The target, a plasmid stabilization protein from Bacteroidota, poses a problem of mixed chemistry. The site is mostly helical, bordered by strands, and its hydrophobic side chains lie among lysines and acidic residues. A nanobody has to cover the greasy surface while accommodating the charges beside it. The structures and binding effects described here are all computed, and none is measured.

Target sequence: MNFETSRQFDKMIFKIKDQSVKIRLKKIILRIAEAKNLNEIPNLTPIVGHPNYYRIKFGDYRVGISLEEDTIWFLYFGKRDESTYKKFP

Starting nanobody: QVQLQESGGGLVQAGGSLRLSCTYSGQVKRFYNMGWFRQAPGKERETVATIDWSGGSTQYADAVKGRFTISRDNAKDTVYLEMNSLKPEDTAVYYCASLFILSVSPEYDNWGQGTQVTVSS

Folding the sequences together gives this model.
Amino acid sequence: MNFETSRQFDKMIFKIKDQSVKIRLKKIILRIAEAKNLNEIPNLTPIVGHPNYYRIKFGDYRVGISLEEDTIWFLYFGKRDESTYKKFP
Amino acid sequence: QVQLQESGGGLVQAGGSLRLSCTYSGQVKRFYNMGWFRQAPGKERETVATIDWSGGSTQYADAVKGRFTISRDNAKDTVYLEMNSLKPEDTAVYYCASLFILSVSPEYDNWGQGTQVTVSS
């Protein structure tokens, strides 16, 4: 399983200042990397109307991913209630 | 965690050039900042150069600026150190190291085995 990040995701994680958010997001990334399939990832749900797109929830935060062939793309990170939405999907 | 393997060290005359390579592997390898470090006998390990996970930001020790270039090729899972105008004081064991981008500690915590660089006068 290959892992890639979008430019949007990179910008979002670069801005993280909160240590607790960093610790939680690191654990989620590592858990996805160790999983044999997406069914092993807790709080992962498909996004209605967007095949192969998924959301992972923790606290007020969301991680958006897609699965394309053998590659998981990290596409989005942010708070659920944070402003007018950035494009994801 | 990321596995690191250095290569490209050796013996070279002063003024010469070497290119060190560090291959990194693992499930989340693209999420790591990378660096080259060195330790001469009887001295503490020191930073030589670092490069962030995207390849867009680099830093160099003053002693190597203008002579050494760090780069990374994520398609080949390799970080490079091009060393030019080598001096005897560059003689050391050179280490590749990585740090996960979301680590709370700034200390590099994953290291290769090292490769010897010896610069003769």
């Amino acid at each position: 399983m290959n892992f890639e990040t979008s430019r949007q995701f990179d910008k979002m994680i670069f801005k993280i200042k909160d240590q607790s958010v960093k610790i939680r997001l690191k654990k989620i990334i590592l858990r996805i990397a160790e999983a044999k399939n997406l069914n092993e990832i807790p709080n992962l749900t498909p996004i209605v109307g967007h095949p192969n797109y998924y959301r992972i929830k923790f606290g007020d935060y969301r991680v958006g991913i897609s699965l394309e062939e053998d590659t998981i793309w990290f596409l989005y990170f942010g708070k659920r209630d944070e402003s007018t939405y950035k494009k994801f999907p | 965690q990321v596995q690191l393997q250095e290569s490209g060290g050796g013996l070279v005359q002063a003024g010469g050039s070497l290119r060190l390579s560090c291959t990194y592997s693992g499930q989340v390898k693209r999420f790591y900042n990378m660096g080259w470090f060195r330790q001469a006998p009887g001295k503490e390990r020191e930073t030589v150069a670092t490069i962030d996970w995207s390849g867009g930001s680099t830093q160099y020790a003053d002693a190597v600026k203008g002579r050494f270039t760090i780069s990374r090729d994520n398609a080949k899972d390799t970080v490079y150190l091009e060393m030019n105008s080598l001096k005897p004081e560059d003689t050391a064991v050179y280490y590749c190291a990585s740090l996960f981008i979301l680590s709370v500690s700034p200390e590099y915590d994953n290291w290769g085995q090292g490769t010897q660089v010896t610069v003769s006068s």

Numbering runs sequentially along each chain, without an antibody scheme. At the start, the binder's CDR1 lies against target residues F3 to T5, I29, A33 and F74, CDR2 meets D10 and F14, and CDR3 runs along the helix from Q19 to I29. Each step mutates the parent, meaning the best design so far.

## Step 1: position 28

The mutation is V to L at position 28 in CDR1, where valine rests against target A33. Binding is predicted to improve, and L28 is carried forward. Leucine keeps that contact and also reaches target F3, I29 and L30, although binder F100 loses I29. Its extra length probably lets it fill a hydrophobic patch that valine only skirts.

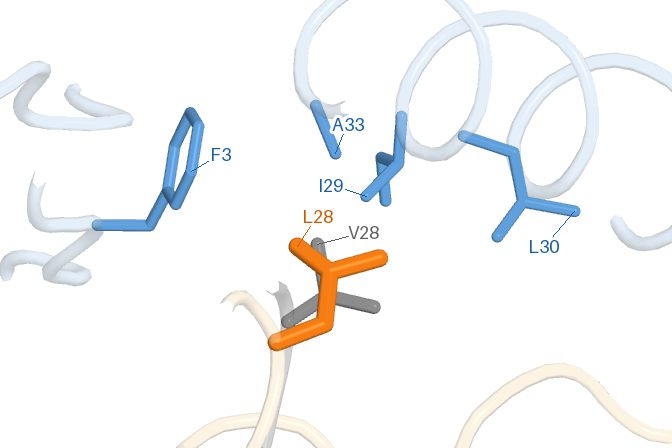
V to L at position 28 beside target F3, I29, L30 and A33, with the old side chain gray, the new one orange and target residues blue. These views use one predicted model apiece and draw its polar contacts as dashes; a bond that most other predictions lack is treated as absent in the text.

## Step 2: positions 30 and 100

R to Y at position 30 in CDR1 comes with F to W at position 100 in CDR3. In the parent, the arginine only grazes target F3, E4 and T5, and the phenylalanine lies against K26. The pair appears strongly unfavorable to predicted binding, and the parent stays. No reliable pose emerges, so neither the lost charge nor the larger ring can be singled out.

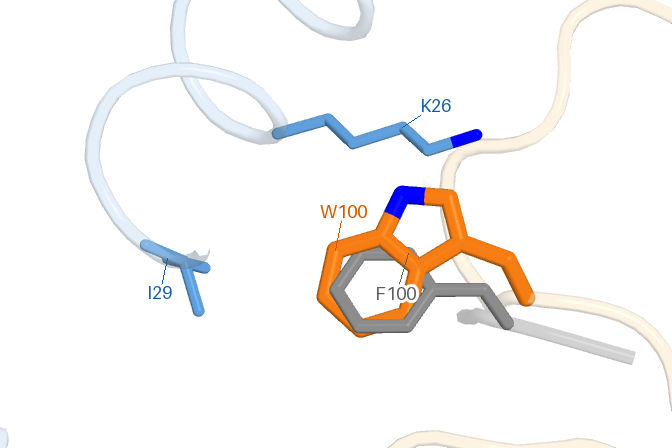
F to W at position 100, with target K26 and I29.

## Step 3: position 100

F to V at position 100 replaces the ring that lies against target K26. The modelled complex is much weaker, and F100 stays. Valine hardly reaches K26, binder L28 loses target F3 and I29, and binder I101 loses I13. The ring likely covers the lysine's hydrocarbon stem and helps seat both loops.

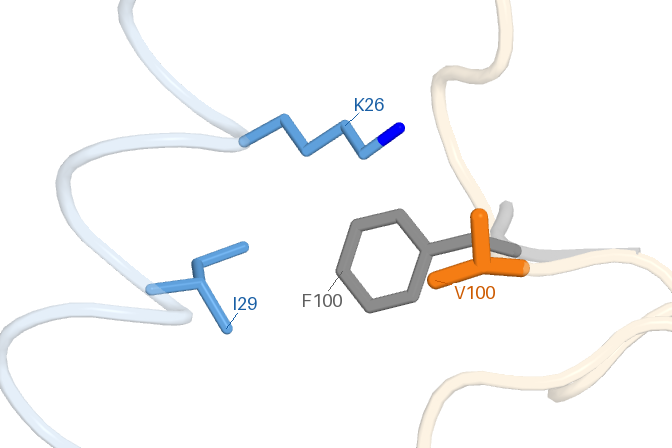
F to V at position 100, with target K26 and I29.

## Step 4: position 28

L to R at position 28 changes the side chain that touches target F3, I29, L30 and A33. Predicted binding is severely impaired, and leucine stays. The variant has no dependable pose, but a plausible reason is the cost of burying a charge among nonpolar residues.

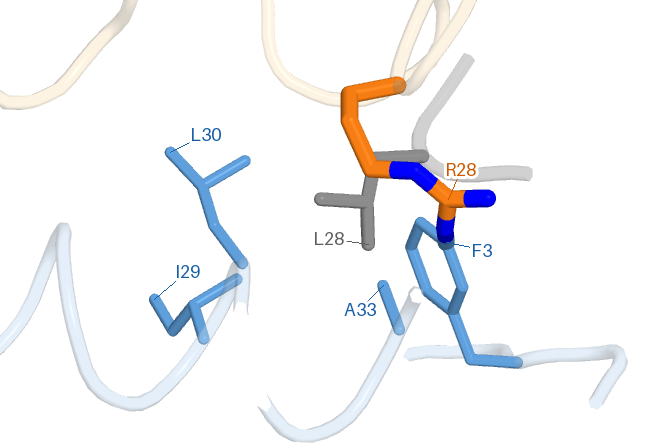
L to R at position 28, with target F3, I29, L30 and A33.

## Step 5: positions 101 and 102

CDR3 receives I to L at position 101 and L to E at position 102. The old isoleucine touches target I13, and the old leucine touches K22, L25 and K26. The pair seems unfavorable to computed binding, and is dropped.

The pose shifts, with L101 moving onto target L25 and K26, while E102 meets I23 and forms a salt bridge with K26. CDR1 gains some contacts, but binder L28, W53 and V104 each give one up. The new ion pair may not repay the disturbed packing, though the two mutations cannot be separated.

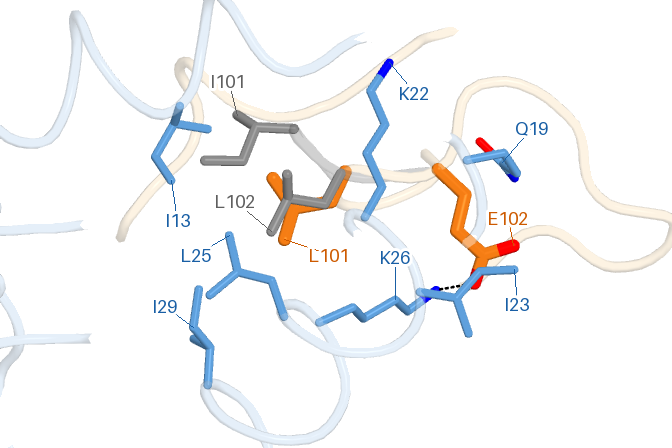
I to L at position 101 and L to E at position 102, with target I13, K22, I23, L25 and K26 among the residues drawn.

## Step 6: position 53

The mutation is W to K at position 53 in CDR2, where tryptophan hydrogen-bonds to target D10 and lies against D10, I13 and F14. The predicted complex is tighter, and K53 joins the parent. Lysine forms a salt bridge with D10 and a hydrogen bond to T5. Binder F31 also picks up target E4, and L102 picks up I13. A flexible cation seems to suit this acidic spot better than a bulky ring.

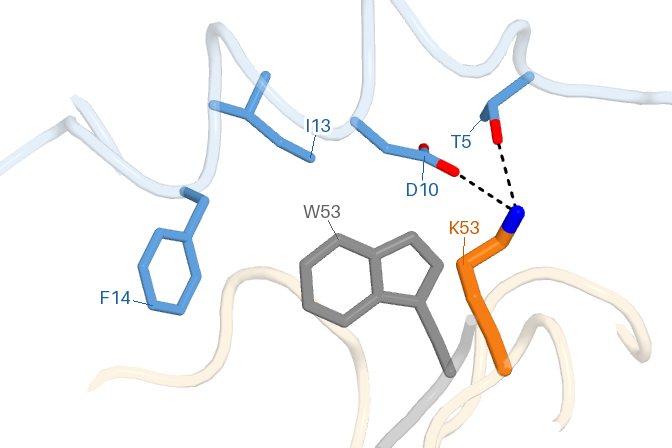
W to K at position 53, with target T5, D10, I13 and F14.

## Step 7: position 54

S to K at position 54 alters a CDR2 residue with no consistent target contact. Predicted binding is essentially preserved, and the parent stays. The lysine hydrogen-bonds to the backbone of target T5 and pairs with D10. Binder K53 already engages both residues, so a second lysine aimed there may add little.

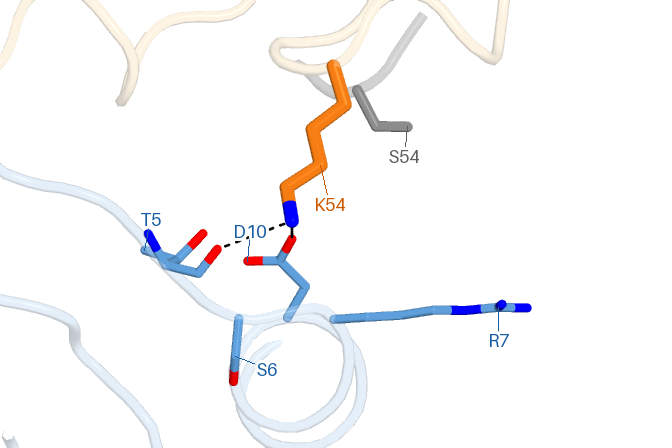
S to K at position 54, with target T5, S6, R7 and D10.

## Step 8: position 27

Q to L at position 27 in CDR1 replaces a glutamine that touches target F3 and hydrogen-bonds to the backbone of A33. The mutation seems inconsequential for modelled binding, and Q27 stays. Leucine simply rests against A33, suggesting that the hydrogen bond is dispensable or that the new packing offsets its loss.

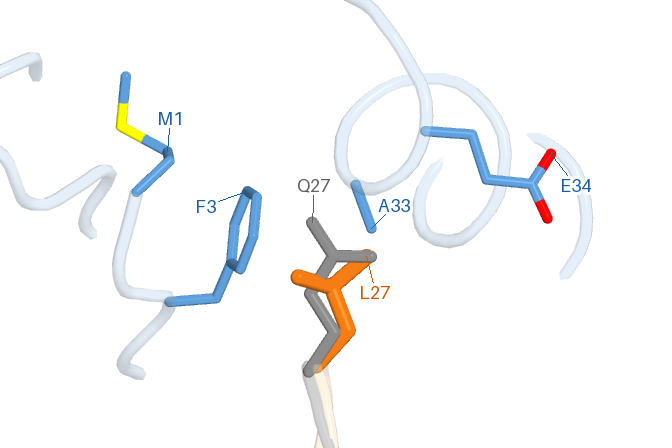
Q to L at position 27, with target M1, F3, A33 and E34.

## Step 9: positions 28 and 100

L to I at position 28 comes with F to Q at position 100. The leucine touches target F3, I29 and A33, and the phenylalanine touches K26. The complex is predicted to be far weaker, and neither mutation is kept. There is no trustworthy pose to inspect. Losing the ring could be enough, given step 3, but isoleucine's different branching may also contribute.

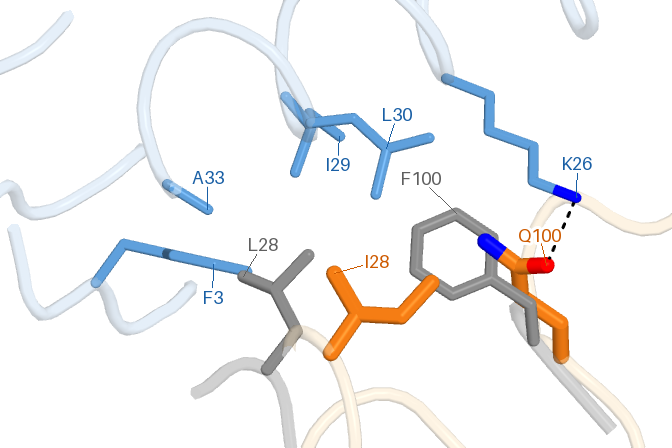
L to I at position 28 and F to Q at position 100, with target F3, K26, I29, L30 and A33.

## Step 10: position 102

The mutation is L to F at position 102, where leucine lies among target I13, K22, L25 and K26. Computed binding is impaired, and L102 stays. The ring keeps those neighbors and adds I16, and binder Q27 and R30 gain contacts too. However, binder L28 loses target I29, F31 loses E4 and I101 loses I13. The extra bulk may unsettle packing elsewhere.

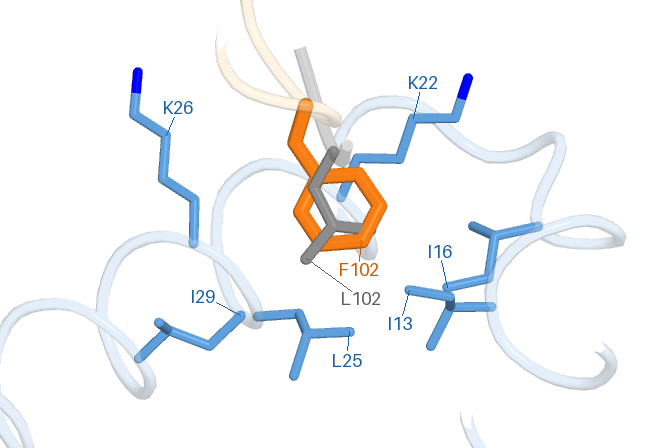
L to F at position 102, with target I13, I16, K22, L25, K26 and I29.

## Step 11: positions 52 and 54

CDR2 receives D to L at position 52 and S to K at position 54. Neither old residue has a lasting target contact. The pair appears favorable to predicted binding, and both mutations are carried forward.

L52 only brushes target F14, while K54 now lies along D10, K11 and F14, and binder R30 gains E4. The same lysine alone makes no clear difference in step 7, so the mutation at 52 matters, either by itself or in combination. Removing an acid near target D10 may ease repulsion or free the lysine to lie differently.

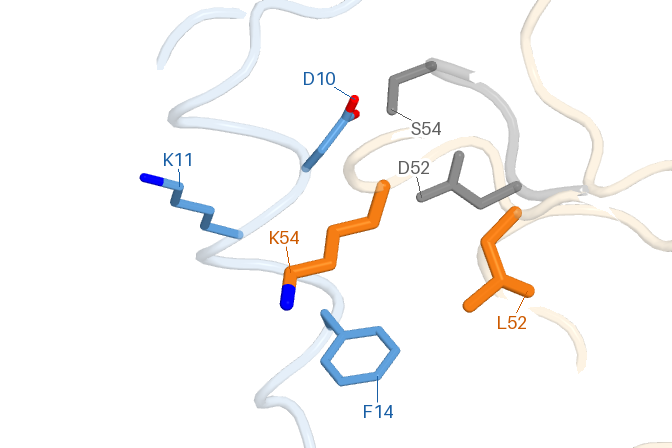
D to L at position 52 and S to K at position 54, with target D10, K11 and F14 and the old binder laid onto the new pose.

## Step 12: positions 102 and 104

L to F at position 102 comes with V to P at position 104. The leucine touches target I13, K22, L25 and K26, and the valine touches Q19, K22 and I23. The modelled complex is much weaker, and the parent stays.

F102 keeps the leucine's neighbors, but P104 retains only a glancing contact with Q19, and binder Q27 and F31 lose contacts. Proline may restrict the loop and pull it off the helix. Its share is uncertain, since F102 alone is already unfavorable in an earlier parent.

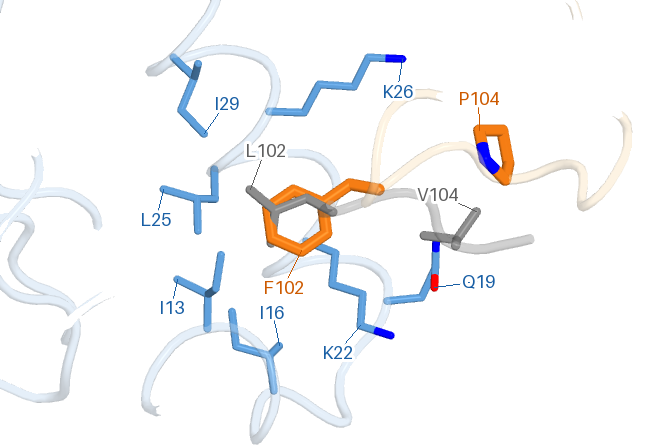
L to F at position 102 and V to P at position 104, with target I13, Q19, K22, L25 and K26 among the residues drawn.

## Step 13: position 28

L to V at position 28 restores the starting residue in place of the leucine on target F3, I29 and A33. Predicted binding is greatly impaired, and L28 stays. Valine only skims the patch. Binder F100 regains target I29, but F31, K54 and L102 each lose a contact. Together with step 1, this suggests that leucine's reach matters in both backgrounds.

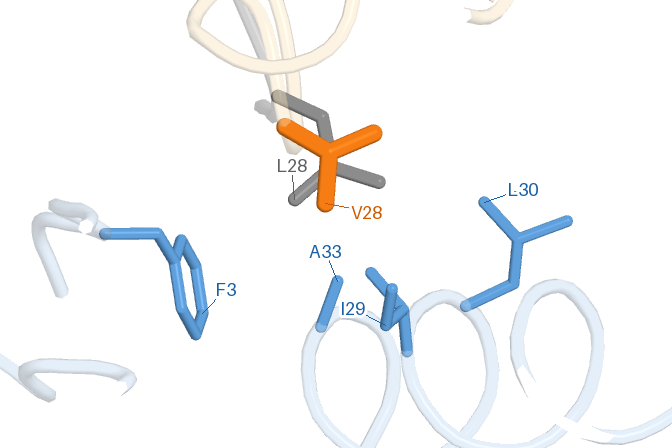
L to V at position 28, with target F3, I29, L30 and A33.

## Step 14: positions 28 and 31

CDR1 receives L to M at position 28 and F to L at position 31. The leucine touches target F3, I29 and A33, and the phenylalanine spans F3, E4, T5, I29 and F74. The pair seems highly unfavorable to computed binding, and is dropped.

M28 reaches F74 but leaves F3, and L31 makes only faint contact with T5 and D10. Binder K53 loses its hydrogen bond and salt bridge, although CDR3 gains some packing. The missing ring is a likely cause, but neither mutation is tested alone.

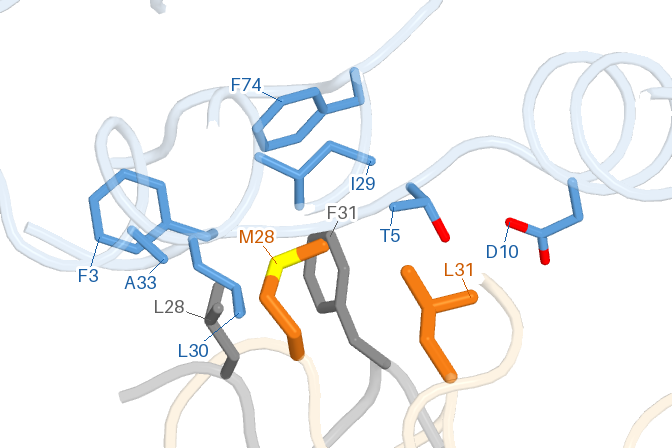
L to M at position 28 and F to L at position 31, with target F3, T5, D10, I29, L30, A33 and F74.

## Step 15: position 31

F to W at position 31 enlarges the ring that sits against target F3, E4, T5, I29 and F74. The predicted complex is weaker, and F31 stays. Tryptophan hydrogen-bonds to the backbone of F3 and reaches F9, but leaves E4. Binder R30 also loses E4, K54 loses D10 and L102 loses K22. The larger ring probably fits only at its neighbors' expense.

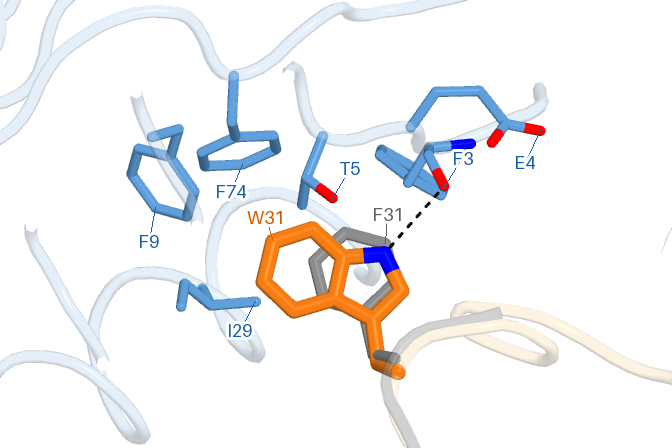
F to W at position 31, with target F3, E4, T5, F9, I29 and F74.

## Step 16: positions 53 and 54

K to W at position 53 and K to S at position 54 restore the starting residues. In the parent, K53 bonds with target T5 and D10, and K54 lies along D10, K11 and F14. Modelled binding is impaired, and both lysines stay.

W53 recovers its earlier contacts, S54 touches only D10, and L52 settles against F14. The salt bridge is gone, and binder F31, L102 and V104 lose contacts. This fits a preference for positive charge near D10, without showing how much each lysine contributes.

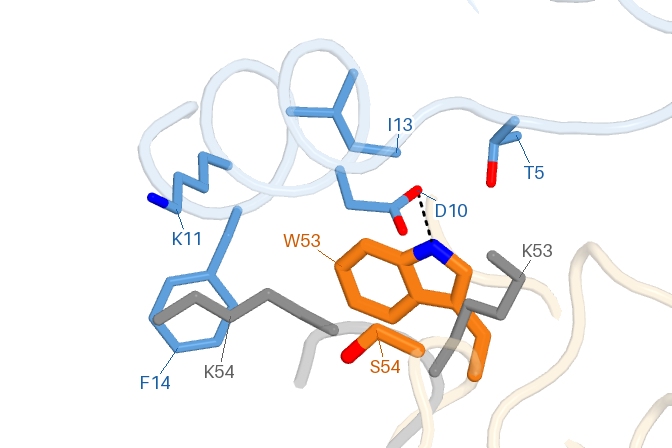
K to W at position 53 and K to S at position 54, with target T5, D10, K11, I13 and F14.

## The resulting design

The best design comes from step 11. It carries V to L at position 28, D to L at position 52, W to K at position 53 and S to K at position 54. It is predicted to bind far better than the start, and its interface is modelled with confidence.

Final nanobody: QVQLQESGGGLVQAGGSLRLSCTYSGQLKRFYNMGWFRQAPGKERETVATILKKGGSTQYADAVKGRFTISRDNAKDTVYLEMNSLKPEDTAVYYCASLFILSVSPEYDNWGQGTQVTVSS

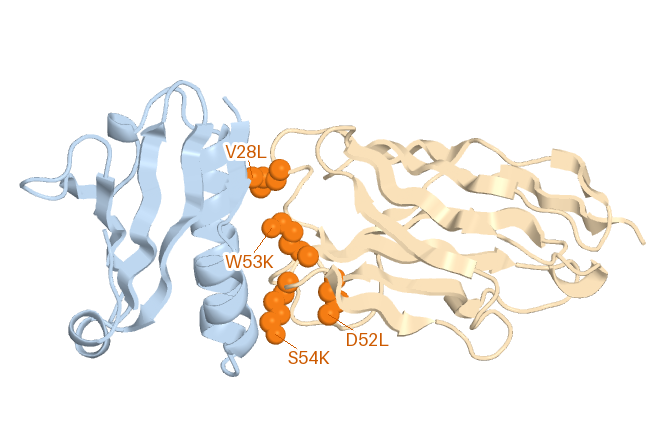
The final complex, with the target pale blue, the binder pale orange and the side chains that differ from the start as orange spheres.

## What this target wants

In CDR1, the predictions favor leucine at position 28 against target F3, I29 and A33, and phenylalanine at position 31 between the target's strands and I29. Binder R30 pairs with target E4, though it is never tested alone, and position 27 tolerates glutamine or leucine.

In CDR2, they favor lysine at position 53 to engage target D10 and T5. Lysine at 54, lying along K11 and F14, is favored when leucine also replaces the acid at 52.

In CDR3, they favor keeping the hydrophobic residues: F100 on target K26, I101 on I13, L102 among I13, K22, L25 and K26, and V104 along Q19, K22 and I23. The evidence is most direct for positions 100 and 102.

The predictions argue against valine or arginine at 28, valine at 100, and larger side chains at 31 or 102. Glutamate at 102 and proline at 104 are suspect, but appear only in pairs. A new hydrogen bond or salt bridge does not ensure a predicted gain, particularly when packing is lost elsewhere.